Researcher: The target is the bacterial capsular polysaccharide assembling protein CapF C-terminal domain-containing protein, possibly just one domain of it.

Target sequence: MIKHINSSQNWMTNPIVNLGDQFKDDRGSITSLISLMDPSIGSVVIIESKKGAVRANHYHKKDWHYCYVLSGKIDYYAREVNSNEEPIKTTVCSNQLFYTPSLLEHAMYFPEDCVFLTFGGGSRTQEDYESDLVRVKLI

Starting binder sequence: NNNLSPSDQAELARKKAELRQLIRQAYSLQNQIVNYFMLAQQAQQEGDDEDARLYRSIIAILKAQLESVWDQIEEVEEEIEEIEN

How does this 85-residue minibinder sit?

Modeller: All structures and outcomes here are computed, and none is measured. Binder helix 1 lies across mostly loops, with N31, V34, N35 and M38 around target W11, and Y27 against target P101, L103 and L104. On helix 2, K63 pairs with target D38, while W70 rests on target K61, K62 and L103.

Researcher: Round 1 is L19N, at a helix 1 position with no steady target contact. What happens?

Modeller: It scores level with the start, which remains the parent sequence. The asparagine finds no partner either.

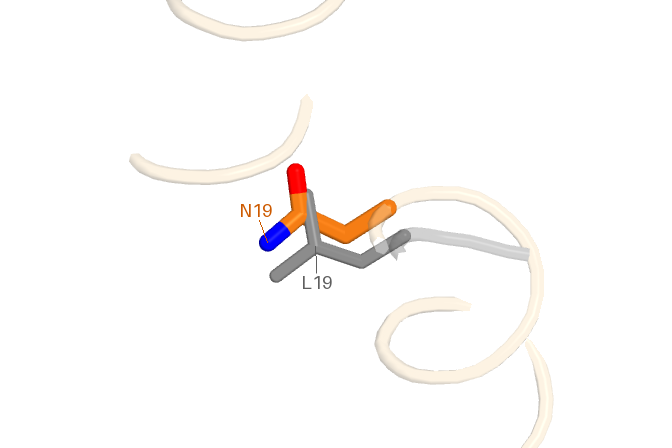
L19N, with no target residue close enough to draw; close-ups show old side chains in gray, new ones in orange and target residues in blue. The close-ups each come from a single predicted structure, whose polar contacts are dashed; the text goes by what most predictions agree on, which may be fewer bonds.

Researcher: Round 2 combines R20K, Q42E and W70F. R20 has no steady partner, Q42 grazes target I5, and W70 lies on target K61, K62 and L103.

Modeller: The calculation disfavors the set, and the pose changes. K20 forms a salt bridge with target E80, E42 has no partner, and F70 keeps only target K62. The smaller ring may cover too little, though it is not tested alone.

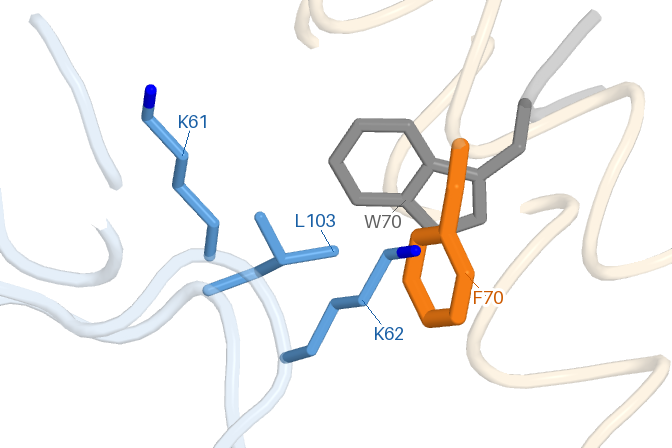
W70F beside target K61, K62 and L103.

Researcher: What about Q45F in round 3? Q45, on helix 1, makes no lasting contact.

Modeller: The calculation is indifferent, so the parent sequence stays. The ring also fails to settle on the target.

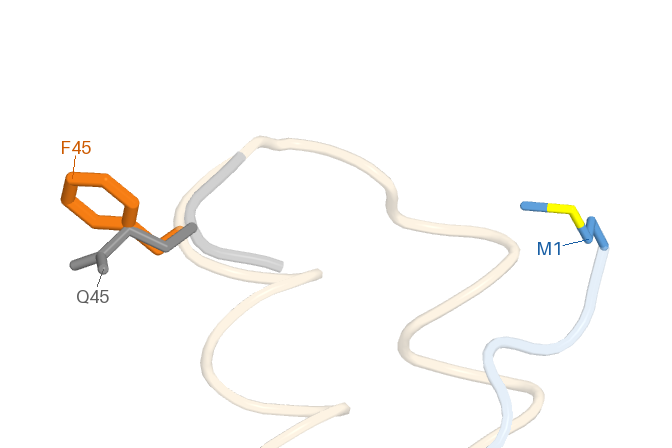
Q45F near target M1.

Researcher: Round 4 pairs R20N, at that unengaged position, with M38F, where methionine lies against target W11 and Y66.

Modeller: The pair scores above the parent sequence and replaces it. N20 hydrogen-bonds to target N82, and binder R24 gains a bond to the backbone of target V81. F38 keeps the methionine's partners, and a rigid ring plausibly suits those aromatics, but either substitution could be responsible.

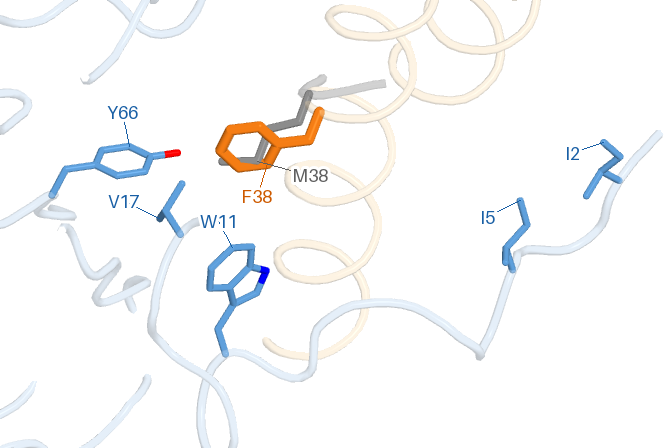
M38F among target I2, I5, W11, V17 and Y66.

Researcher: Round 5 brings N20Q, A26L and N35I. N20 bonds to target N82, A26 skims target L103, and N35 hydrogen-bonds to target W11 and the Q9 backbone.

Modeller: This is computed to be strongly unfavorable. Q20 retains its bond and L26 reaches target L103, but I35 merely leans on target I5 and Q9. Its side chain cannot hydrogen-bond, which makes it the leading suspect.

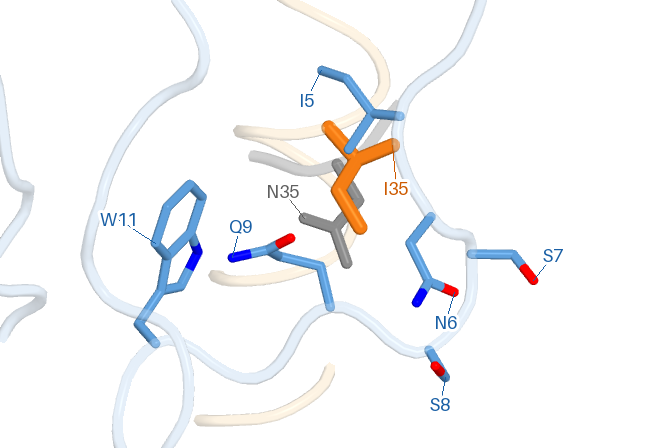
N35I beside target I5, Q9 and W11.

Researcher: In round 6 come N31Q, A64Q and W70F. N31 rests on target W11, A64 is free of the target, and W70 has its original partners.

Modeller: Together they score below the parent sequence. Q31 only brushes target Q9, N10 and W11, Q64 finds nothing, and F70 loses target K61. Poorer packing at 31 or 70 could explain it.

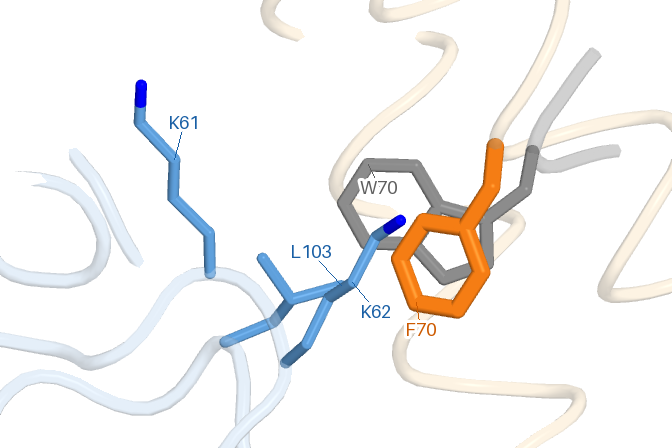
W70F with target K61, K62 and L103.

Researcher: Round 7 tries R24F, L39I and E77L. R24 engages target E80 and V81, while L39 and E77 hardly reach target I5 and K61, respectively.

Modeller: The calculation heavily disfavors them. No reliable pose emerges, so there are no new contacts to explain why.

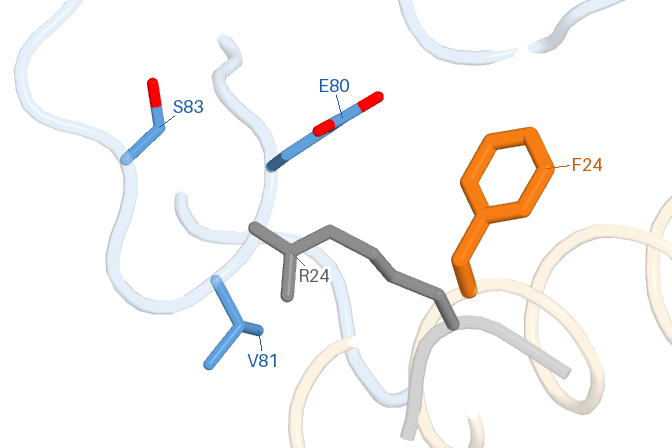
R24F near target E80, V81 and S83.

Researcher: Round 8 has A26H, F37Q and R56Q. A26 skims target L103, F37 lies on target L36, and R56 on helix 2 lacks a steady partner.

Modeller: The combination is computed to be favorable and becomes the parent sequence. H26 rests on target L103, Q37 hydrogen-bonds to target D38, and Q56 meets target M37. An amide may suit that acidic loop, although credit cannot be divided. Binder R24 loses its salt bridge, so that pairing seems dispensable.

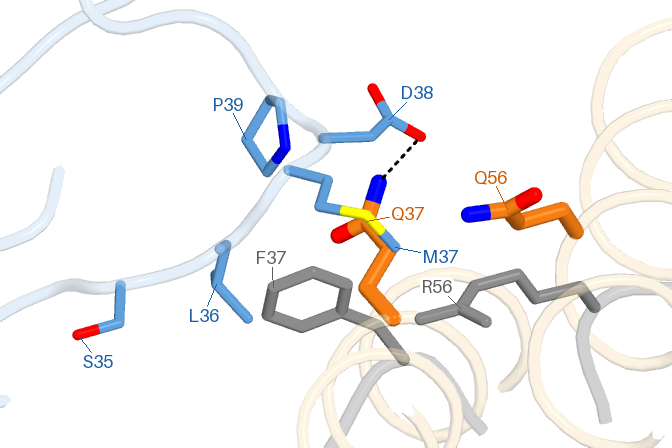
F37Q and R56Q along target L36, M37 and D38.

Researcher: How does round 9 fare, with I23A, E46I and I59L? I23 contacts target V81 and L103, E46 nothing steadily, and I59 just grazes target D38.

Modeller: It scores far below the parent sequence. A23 scarcely reaches its old partners, and I46 and L59 have none. Lost hydrophobic packing at 23 is a plausible contributor.

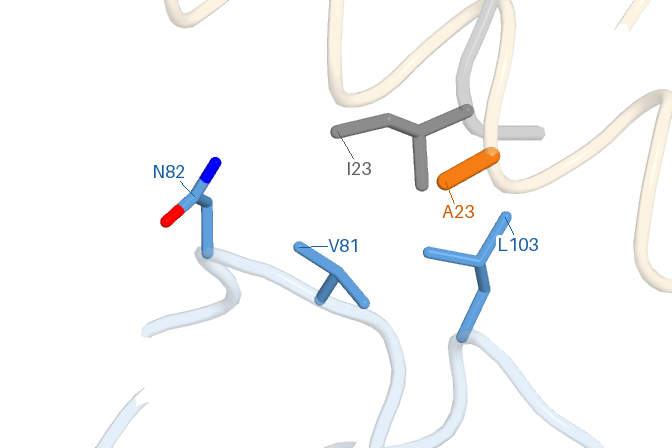
I23A beside target V81, N82 and L103.

Researcher: Round 10 makes N31R, V34I and Q44M. N31 now bonds to the backbone of target Q9 and W11, V34 sits on target W11 and Y99, and Q44 on target M37.

Modeller: These are strongly disfavored by the calculation, and the pose shifts. R31 lies on target S8 and W11 without those bonds, I34 loses target Y99, and M44 disengages. Binder N35 also loses its hydrogen bonds, suggesting that extra bulk crowds this patch.

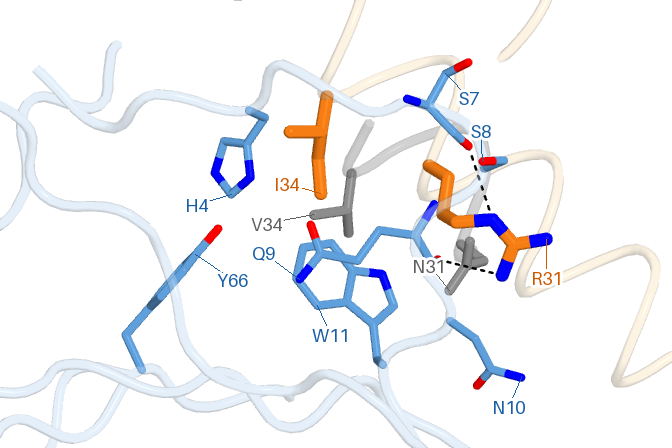
N31R and V34I around target S8, Q9 and W11.

Researcher: Round 11 is Q42D alone. Q42 bonds to the backbone of target I2 and touches K3.

Modeller: It scores about even and is not kept. D42 hydrogen-bonds to target H4 instead, perhaps an equal trade.

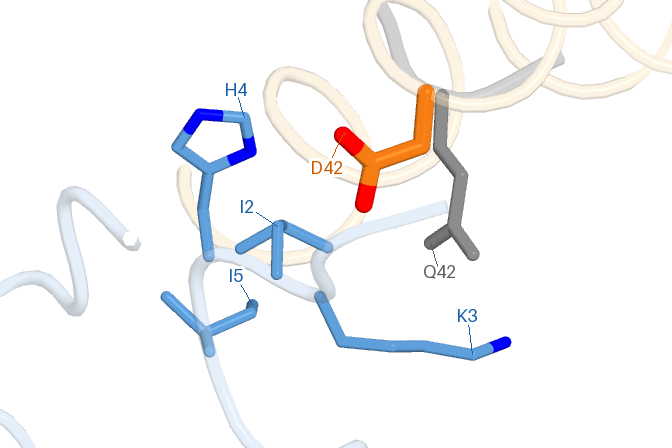
Q42D beside target I2, K3, H4 and I5.

Researcher: And Y27F in round 12? Y27 hydrogen-bonds to target N10 and the M12 backbone, and lies on target P101.

Modeller: The calculation favors it, giving a new parent sequence. F27 nestles against target M12, P101 and L104. This largely nonpolar patch apparently gains nothing from the hydroxyl, whose bonds may not repay the cost of shedding water.

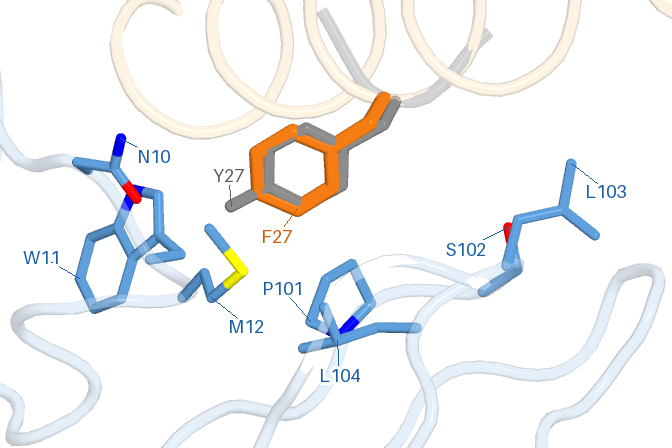
Y27F among target N10, M12, P101 and L104.

Researcher: Round 13 joins R24N, F27M and Q42L. R24 touches target E80, F27 covers that patch, and Q42 bonds to the backbone of target K3 and I5.

Modeller: The result is computed to be very unfavorable. N24 and L42 hardly reach the target, and M27 loses target M12. Several losses coincide, so none can take the blame alone.

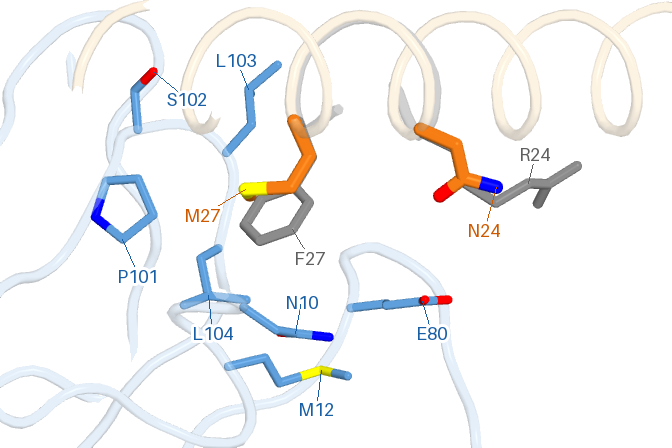
F27M and R24N near target M12, E80, P101 and L104.

Researcher: Round 14 is N35V. N35 lies against target S7 and S8 and bonds to target W11 and the Q9 backbone.

Modeller: On its own it scores far below the parent sequence. V35 touches only target I5, and binder N31 loses its bond to the W11 backbone. The amide probably organizes the fit to this loop.

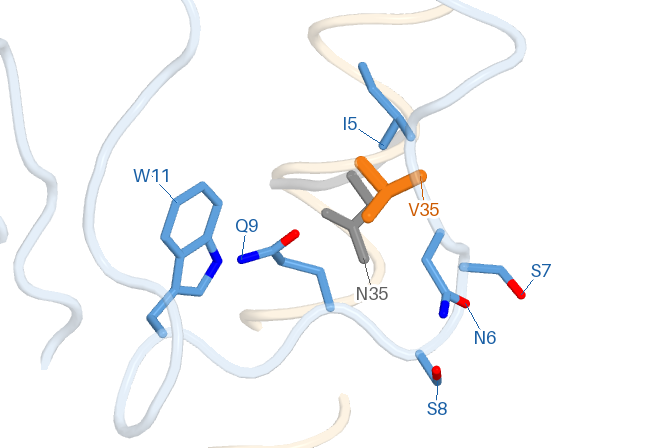
N35V beside target S7, S8, Q9 and W11.

Researcher: Round 15 takes N35Q, at the same loop, with E46D. E46 currently rests on target I2.

Modeller: The calculation strongly disfavors the pair. Q35 only brushes target I5, and D46 loses contact. Glutamine keeps the amide but not its bonds, so length probably matters too, though E46D may contribute.

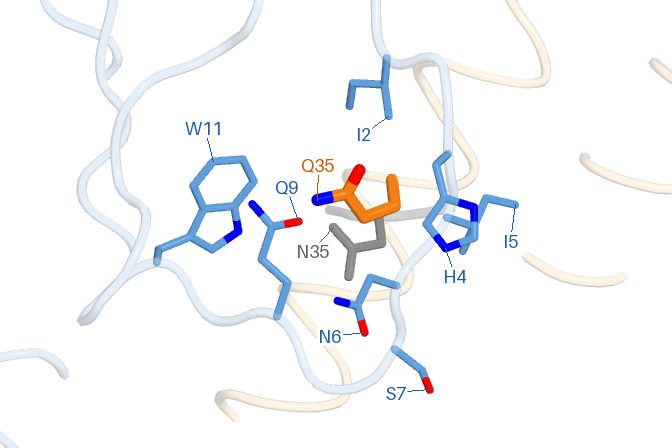
N35Q near target I5, S7, Q9 and W11.

Researcher: Round 16 tries F27V, where the ring meets target M12, P101 and L104.

Modeller: It scores on a par with the parent sequence, which stays. V27 settles on target L103 instead, suggesting that nonpolar contact here does not require a ring.

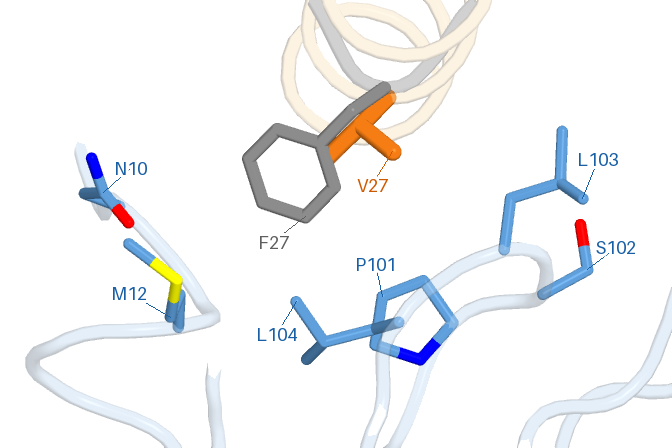
F27V among target M12, P101, L103 and L104.

Researcher: Round 17 combines F38A, E46D and E67W. F38 contacts target N6, W11, V17, L36 and Y66, E46 touches target I2, and E67 grazes target K62.

Modeller: This is computed to be highly unfavorable, with a shifted pose. None of the new residues holds a steady contact. Emptying the pocket around F38 is the likeliest cause, though it is not isolated.

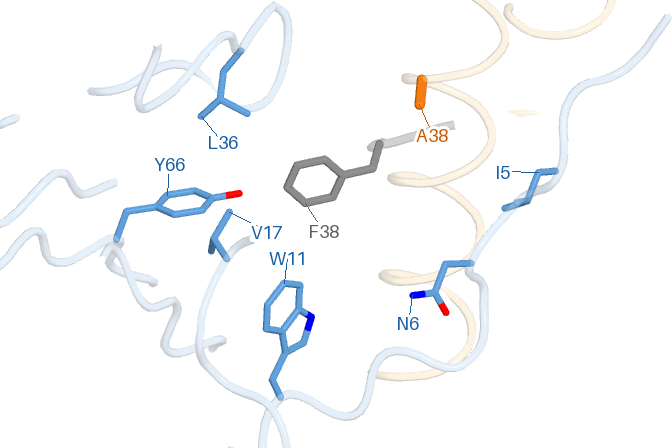
F38A within target N6, W11, V17, L36 and Y66.

Researcher: Which design comes out best overall?

Modeller: The one from round 12, carrying R20N, A26H, Y27F, F37Q, M38F and R56Q. It scores far above the start, with a confidently predicted interface.

Final sequence: NNNLSPSDQAELARKKAELNQLIRQHFSLQNQIVNYQFLAQQAQQEGDDEDARLYQSIIAILKAQLESVWDQIEEVEEEIEEIEN

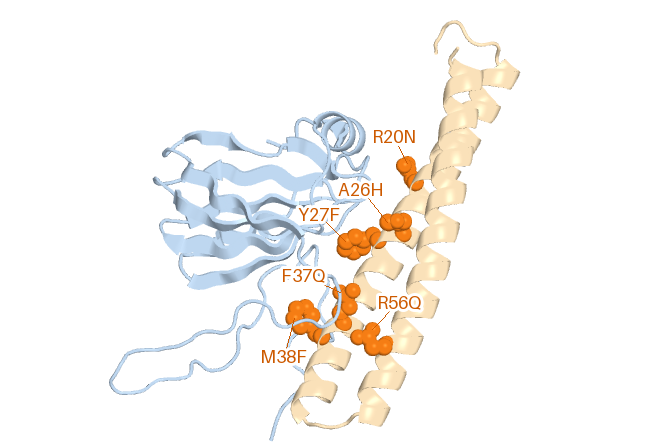
The final complex, with the target pale blue, the binder pale orange and side chains that differ from the start as orange spheres.

Researcher: What does this target want from a binder?

Modeller: The predictions favor a helix fitted closely around target W11, with asparagines at binder positions 31 and 35 for hydrogen bonds, valine at 34 and phenylalanine at 38. Position 27 prefers phenylalanine or valine to tyrosine. The evidence is most direct at 27 and 35, where substitutions appear alone.

Combined changes give more tentative support to N20 by target N82, I23 on target V81, H26 on target L103, Q37 and Q56 at the target's M37 and D38, and W70 on target K61 and K62. Positions 19 and 45 appear tolerant, and 42 accepts glutamine or aspartate. The predictions argue against replacing N35 and, less directly, against enlarging 31 and 34 or shrinking 23, 38 and 70.